# Mutating a minibinder against a plasmid replication-relaxation protein

The target is a Cytobacillus protein involved in plasmid replication-relaxation.

Target sequence: MEALIQDQPNPGVTQEYPLLTTKKGEVPLWDHPFLKGTKVLPKKYYPYTNLESVVEHFTRGRLDEKDFTLLKVLGDAICANENQLRRYLLPIMSSSQTSLRLDRLRRNGFVERWKIRIHGEEDIVKPPAPFTLGMAGFKLLKHYYNSDFFMDSNRWDSLGVGGIKRYVSMNELRCLMAEMNILKKWKWNPIIATNHQNNRPLGAAIIEFPQGQMNFLIDRVQGTQNYIGYFKERLFNWKNIYEHYGRIPVSEFPDNTSYIIIFASTLSIANHIHQELMLDTFPFNIWVCVEEDVLESGFNTSFYIPNKQDLKRIRLDF

Starting binder sequence: MKSEEEAKKLIAELEYKVEQLEKIGGKEAEEKIEELEDYIEVLENDLEFGTDFPEDMAEDIKKKLK

This is the structural model for those sequences.
Amino acid sequence: MEALIQDQPNPGVTQEYPLLTTKKGEVPLWDHPFLKGTKVLPKKYYPYTNLESVVEHFTRGRLDEKDFTLLKVLGDAICANENQLRRYLLPIMSSSQTSLRLDRLRRNGFVERWKIRIHGEEDIVKPPAPFTLGMAGFKLLKHYYNSDFFMDSNRWDSLGVGGIKRYVSMNELRCLMAEMNILKKWKWNPIIATNHQNNRPLGAAIIEFPQGQMNFLIDRVQGTQNYIGYFKERLFNWKNIYEHYGRIPVSEFPDNTSYIIIFASTLSIANHIHQELMLDTFPFNIWVCVEEDVLESGFNTSFYIPNKQDLKRIRLDF
Amino acid sequence: MKSEEEAKKLIAELEYKVEQLEKIGGKEAEEKIEELEDYIEVLENDLEFGTDFPEDMAEDIKKKLK
């Protein structure tokens, strides 16, 4: 027998990754260590491969204005699952129209669907399909929005599930902020002070509060990685920036009060980060957002402020 | 949201409607068949990928069956 019989990944998740367990003993889906995924081609697949064909398809009216809006929403999201796309587009088109358009757009390579599964639990857990721009979608959007960032479809072969899960997680927060009508601007990987990659959070948002606007600078914790080492370096860099400028300057954002938001999948990971890094000792505002609380009790009660002893849960009112 | 059973029932109803239109034939029937088959594919994907089956989608499909 040449097969590896001893590979039993799923019963061992709690043992290998005890901090990836929620209060209810569950492993967060989009931080799960055993996610795997592949692109799924449609049955009728006639992709456009050059810019001239893509632009001609649009100018001949074979893409209508709502198709173009869908592509722009997906392109701005980088990667969003089908539930998130339905939610983003609900003010403009119905859930059925979103999915019908996604299926049609796949046929010509404007968007791509991913099949995500958990190794060892493929028949038990079936996550909503993430979507990314296809080559035709990328070419179309770069043609009309050359200065905007869109993820090149070629990059997903190397980014894989690791990239997908980060963007899907971030888009859940973004969707909630948009649905609450408090999101005034979103920027992926904004430039902070000087353009060093170690200074750039994964995303930033202008959030409207009754008292005024705030800047949220959001980084996603990847629970199977050395997140302590990662955040130690980043917090040190942001501390140096704050000491130098007296604030954390965000390119293209107004000079609002800035909050560093550490977005963790579980409270246990959040506590571990605070315990190791002493988040209350930094000269700038740090909050922790906990995904398991977002899912259980909602966005407004999912934030924590670090103090000397622990993380203190707060309620946000909008 | 609607159950997996309701989605399967709507697929069967859509398939029956397609069969009736195939007997009629003609350009209008062929266009309607294509539309109904698109809805079938969306429902089949929702079942395969665990996508929520929202009530507004169920209502849209019931209108198409009339």

All structures and outcomes described here are computed from models of the binding interface, and none is measured.

Step 1. The binder receives E48Q and M57Y. Glu48, in helix 2, hydrogen-bonds through its backbone to target Arg117, while Met57, in helix 3, rests against target Ser96. The modelled interface deteriorates, and the starting design remains the parent sequence. The variant cannot be placed reliably on the target, so its contacts offer no explanation.

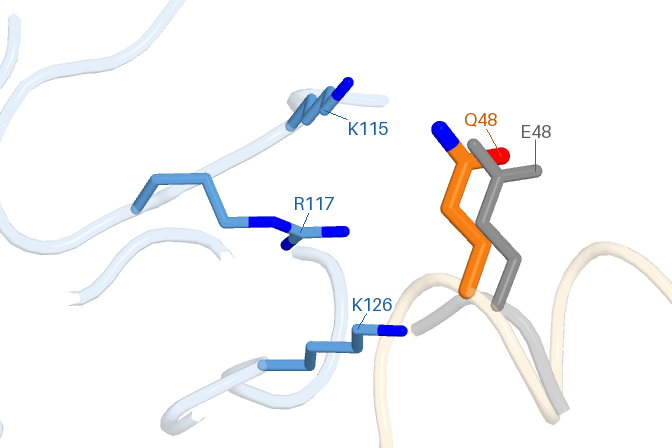
E48Q is shown near target Lys115, Arg117 and Lys126, with the old side chain gray, the new one orange and target residues blue. Each close-up shows one of several predicted models, with close polar atoms joined by dashes; the discussion ignores those that don't recur across predictions.

Step 2. Y39L, E48Q and F49V all fall in helix 2. Tyr39 lies against target Leu100, Glu48 has its backbone bond to Arg117, and Phe49 covers target Val40, Arg113 and Lys115. The variant ranks lower and is dropped. Its binding position is uncertain. Replacing aromatic rings with smaller side chains may remove useful packing, but the mutations cannot be judged separately.

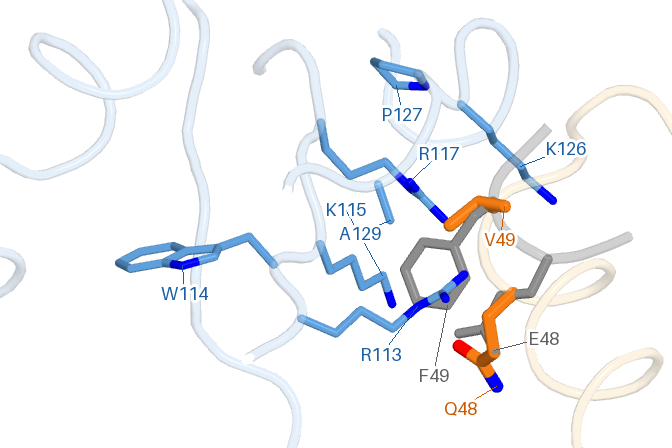
F49V and E48Q are shown with target residues including Arg113, Trp114, Lys115 and Arg117.

Step 3. D46N changes a helix 2 aspartate lying close to target Glu82, and F53M changes a loop residue with no consistent target contact. The pair is predicted to stabilize the complex, and both enter the parent sequence. Asn46 only grazes Glu82 and Arg86, Met53 brushes Arg86, and the backbone of binder Val42 gains a hydrogen bond to target Asp103. Relief of repulsion between neighbouring acids is a plausible reason, although Met53 may also contribute.

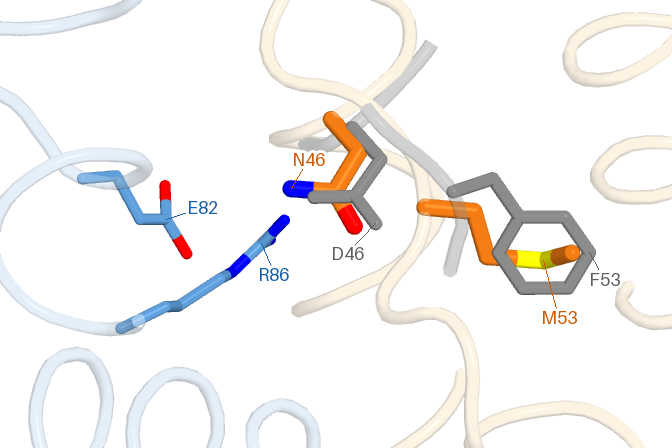
D46N and F53M are shown beside target Glu82 and Arg86.

Step 4. P54E replaces the loop proline that sits against target Arg86, Ser95 and Ser96. The mutation is predicted to impair binding, so proline stays. Glu54 forms a salt bridge with Arg86 and still meets Ser95, and binder Gly50 gains a backbone bond to target Lys126. However, the packing on Ser96 goes, as do the binder's Glu55 bond to Ser95, Val42 bond to Asp103 and Phe49 contact with Val40. Proline's rigid ring probably shapes the loop in a way that outweighs the new charge pair.

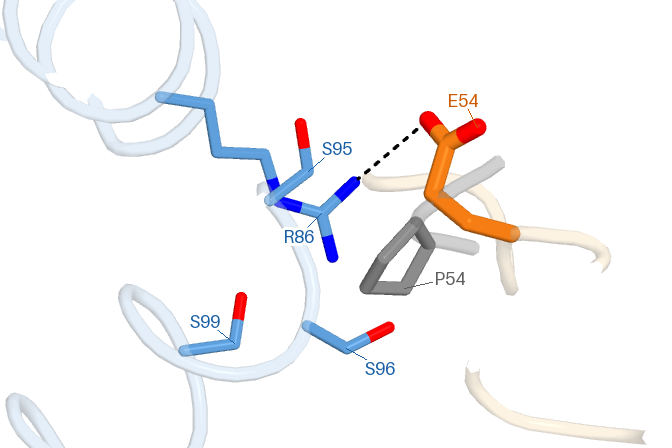
P54E is shown with target Arg86, Ser95, Ser96 and Ser99.

Step 5. F49K and D52A are made together. Phe49 spans target Val40, Arg113, Lys115 and Ala129, and the backbone of loop residue Asp52 bonds to target Arg86. The modelled interface deteriorates sharply, and neither is kept. Ala52 preserves the backbone bond, but Lys49 packs only against Arg113 and Ala129. Binder Glu48 and Asp60 lose their bonds to Arg117 and Ser96, though Asn46 gains bonds to Glu82 and Arg86. Losing the ring is a likely cost, perhaps compounded by adding positive charge to a basic patch.

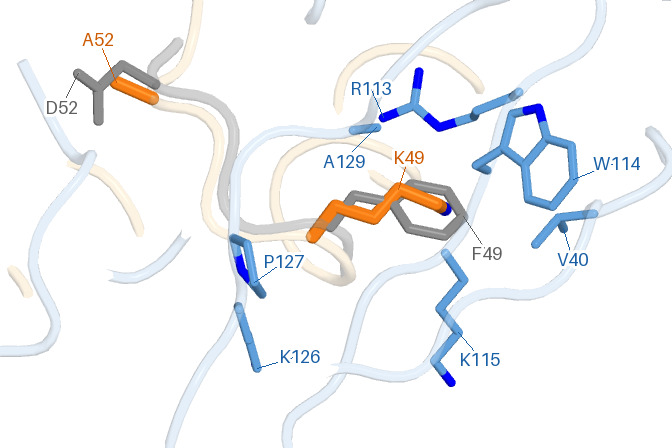
F49K and D52A are shown with target residues including Val40, Arg113, Lys115 and Ala129.

Step 6. V42S and N45H alter neighbouring turns of helix 2. Val42 nestles against target Ser99 and Leu100, with its backbone bonded to Asp103, while Asn45 bonds to Asp103 and leans on target Arg113. The combination is predicted to be damaging and is discarded. His45 reproduces the asparagine's contacts, whereas Ser42 hardly reaches its neighbours. This suggests that the small polar serine leaves a hydrophobic spot unfilled, though it is not tested alone.

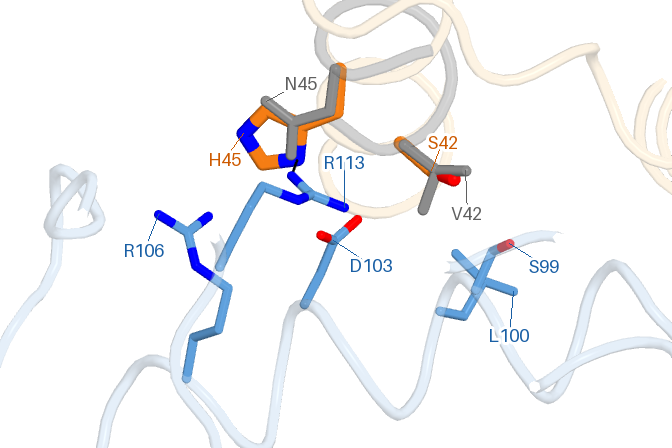
N45H and V42S are shown with target Ser99, Leu100, Asp103, Arg106 and Arg113.

Step 7. S3G lies near the binder's N terminus and E15K in helix 1, and neither original residue has a lasting target contact. This variant ranks higher and becomes the parent sequence. The new residues also stay off the target, but binder Asp52 now packs against and hydrogen-bonds to target Asn83. The effect is presumably indirect, and the contacts do not show how it arises.

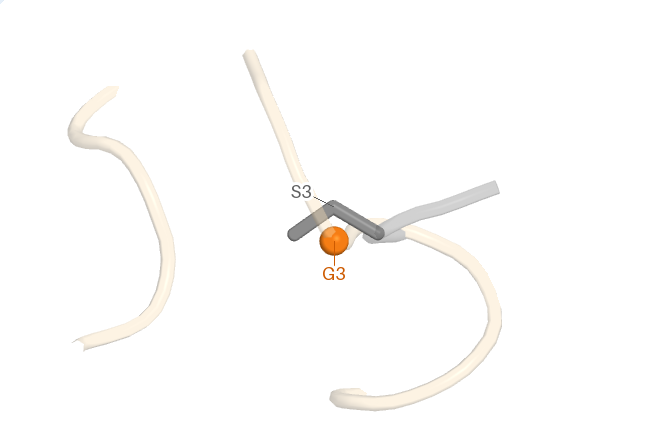
S3G is shown with no target residue close enough to draw.

Step 8. I61V removes a methyl group from a helix 3 residue that makes no regular contact with the target. The modelled interface improves, and Val61 is carried forward. Valine makes no such contact either, so the contacts leave the gain unexplained.

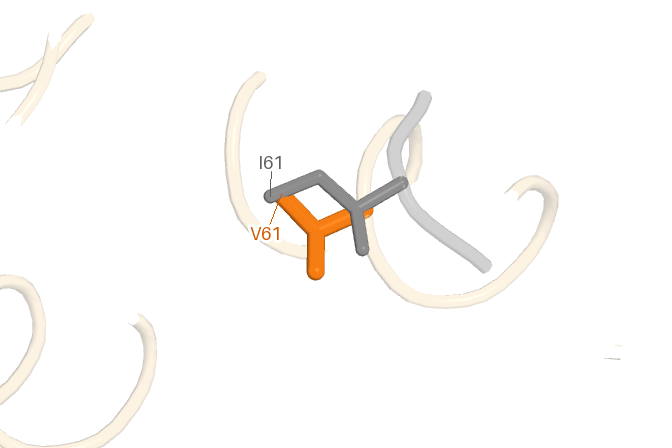
I61V is shown with no target residue within drawing range.

Step 9. D56Q and D60S remove acids from helix 3. Asp56 hydrogen-bonds to target Ser94 and Ser96, including the latter's backbone, and Asp60 bonds to Ser96 and Gln97. The pair is predicted to destabilize the complex severely, and the parent sequence stands. No dependable binding geometry emerges. Aspartates are good acceptors for serine hydroxyls and backbone amides, so the mutations may dismantle an anchoring network.

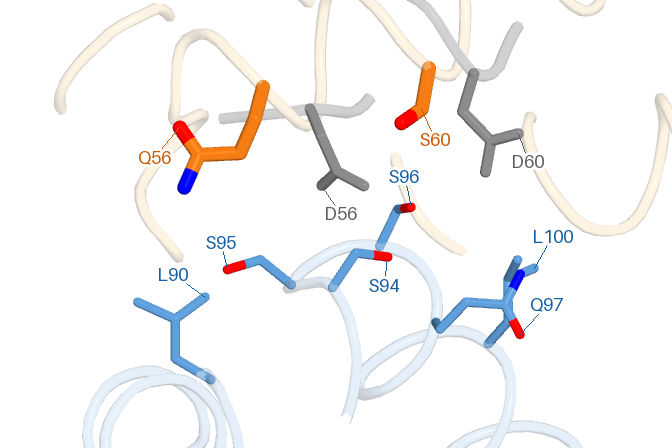
D56Q and D60S are shown with target residues including Ser94, Ser96 and Gln97.

Step 10. L47K changes a helix 2 leucine that just brushes target Lys126, and D60T changes the aspartate bonded to Ser96 and Gln97. Together they are predicted to impair binding, and both are set aside. Lys47 remains at the margin, while Thr60 loses the hydrogen bonds and only skims Ser96. As in step 9, a hydroxyl seems a poor substitute for the carboxylate, although placing lysine near Lys126 could also hurt.

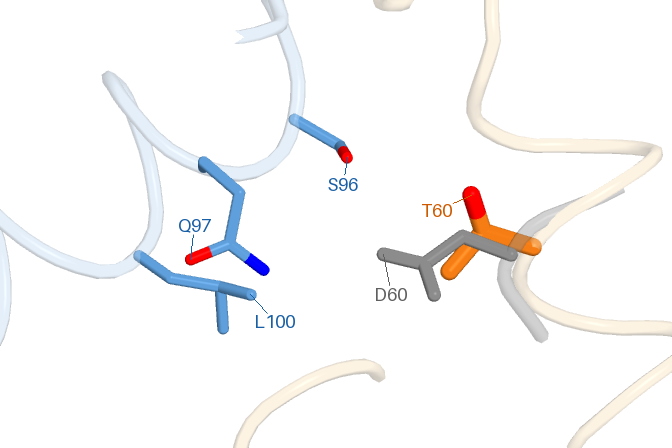
D60T is shown beside target Ser96, Gln97 and Leu100.

Step 11. F49E is made alone, replacing the ring that now contacts target Val40, Arg113, Trp114, Lys115 and Ala129. The variant ranks lower, so Phe49 is retained. Glu49 forms a salt bridge with Arg113 but gives up the packing, and binder Thr51 and Asp52 loosen their hold on target Glu82 and Asn83. Since variants carrying valine, lysine and glutamate all fall behind, this patch appears to favor a broad nonpolar face over either charge.

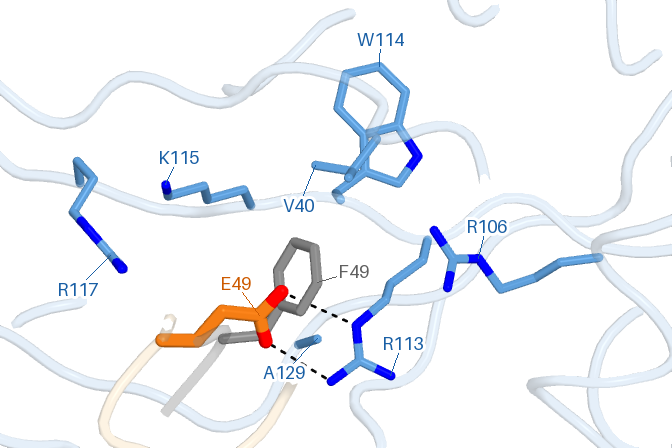
F49E is shown with target residues including Val40, Arg113, Trp114, Lys115 and Ala129.

Step 12. E48N is paired with E55R. Glu48 has a salt bridge to target Lys115 as well as its backbone bond to Arg117, and loop residue Glu55 bonds to target Ser95. The prediction is that they are highly damaging, and neither is adopted. The model finds no convincing placement for the variant. Removing acids and adding an arginine may suit this largely basic surface poorly.

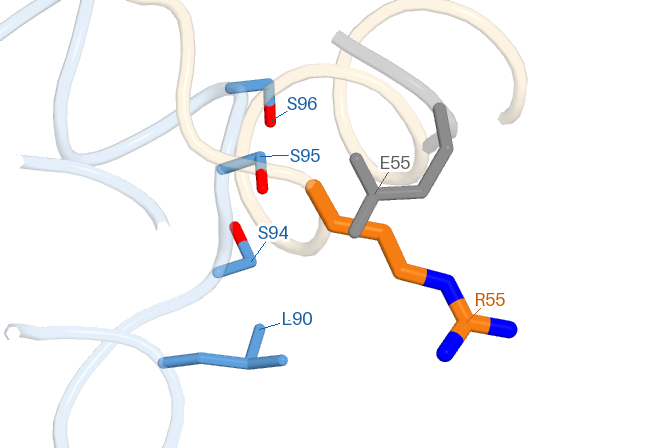
E55R is shown near target Leu90, Ser94, Ser95 and Ser96, with the variant superimposed on the parent's pose.

Step 13. A12E, G26S and I33V fall in helix 1, the following loop and helix 2, all at positions without persistent target contacts. The set is predicted to be advantageous and joins the parent sequence. None of the replacements engages the target. They might adjust the binder's own fold, but the contacts neither explain the gain nor single out a mutation.

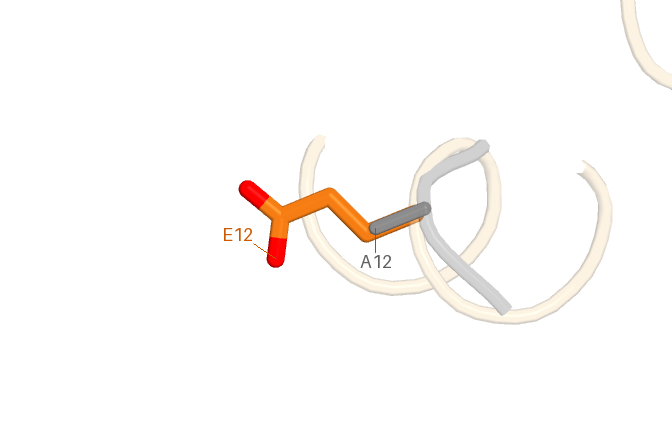
A12E is shown with no target residue near enough to appear.

Step 14. Y39F, G50L and D52E are combined. Tyr39 rests on target Leu100, Gly50 lightly touches target Lys126, Pro127 and Pro128, and Asp52 bonds to Asn83 and, through its backbone, to Arg86. The variant ranks far lower and is not kept. Its position on the target is unresolved. Leucine may crowd the loop, or the longer glutamate may overshoot Asn83, but these remain conjectures.

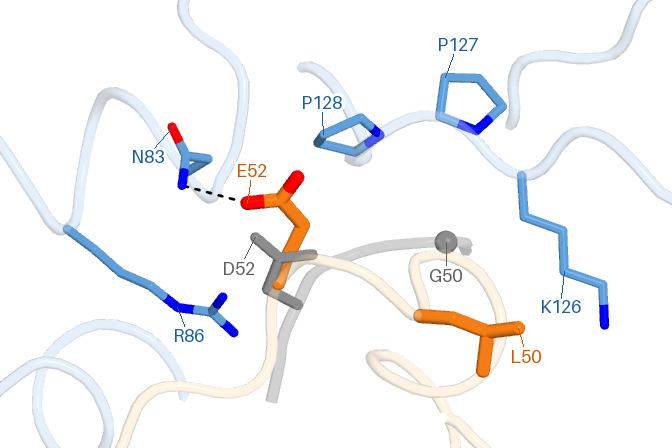
D52E and G50L are shown with target Asn83, Arg86, Lys126, Pro127 and Pro128.

Step 15. E48I replaces the glutamate paired with target Lys115 and bonded to Arg117, while M57Y replaces the methionine against Ser96. The modelled interface deteriorates greatly, leaving the parent sequence unchanged. Ile48 keeps the backbone bond but cannot form the salt bridge. Tyr57 still meets Ser96, yet binder Asp60 loses its bond there and Asp52 stops packing on Asn83. Both lost charge and added bulk could matter, since neither position is ever mutated alone.

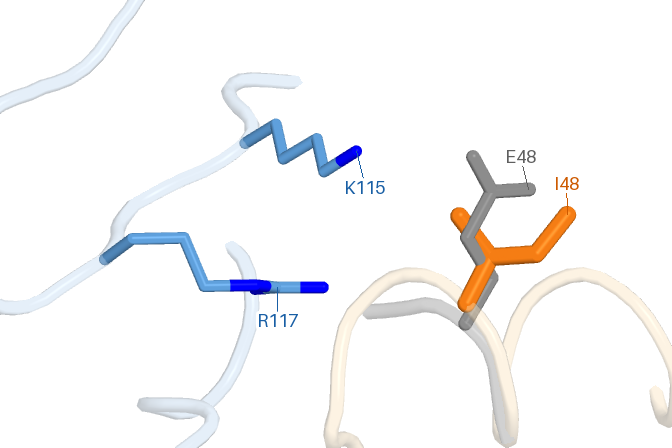
E48I is shown beside target Lys115 and Arg117.

The best design is the one from step 13. It carries S3G, A12E, E15K, G26S, I33V, D46N, F53M and I61V, ranks far above the start and has a confidently predicted interface.

Final binder sequence: MKGEEEAKKLIEELKYKVEQLEKIGSKEAEEKVEELEDYIEVLENNLEFGTDMPEDMAEDVKKKLK

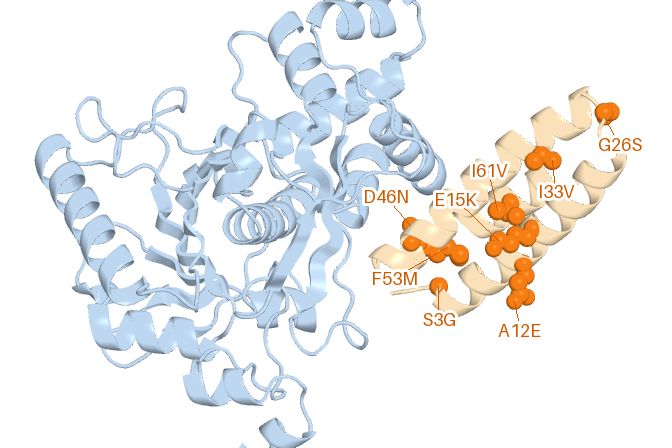
The final complex is shown with the target pale blue, the binder pale orange and side chains that differ from the start as orange spheres.

Along binder helix 2, the predictions favor an aromatic ring at position 49, over the target's Val40, Arg113 to Lys115 and Ala129, and nonpolar packing from Tyr39 and Val42 on Leu100. Around these, Glu48 pairs with target Lys115 and Asn45 bonds to Asp103. Asp38 and Glu41 pair with target Arg107, though neither is tested. A neutral residue at position 46 appears preferable to an acid facing Glu82.

In the binder's loop and helix 3, the predictions favor keeping the rigid Pro54 and the polar residues around it: Thr51 for target Glu82, Asp52 for Asn83, and Glu55, Asp56 and Asp60 for the stretch from Ser94 to Ser96. Met57 supplies packing on Ser96.

The predictions argue against trading Phe49 or Pro54 for a salt bridge, the clearest lesson because each trade is tested alone. With less certainty, they disfavor shrinking Val42, enlarging Gly50 or Met57, and removing the acids that bond to the target. The modelled gains come from leaving those contacts in place, easing a likely charge repulsion and changing residues away from the interface.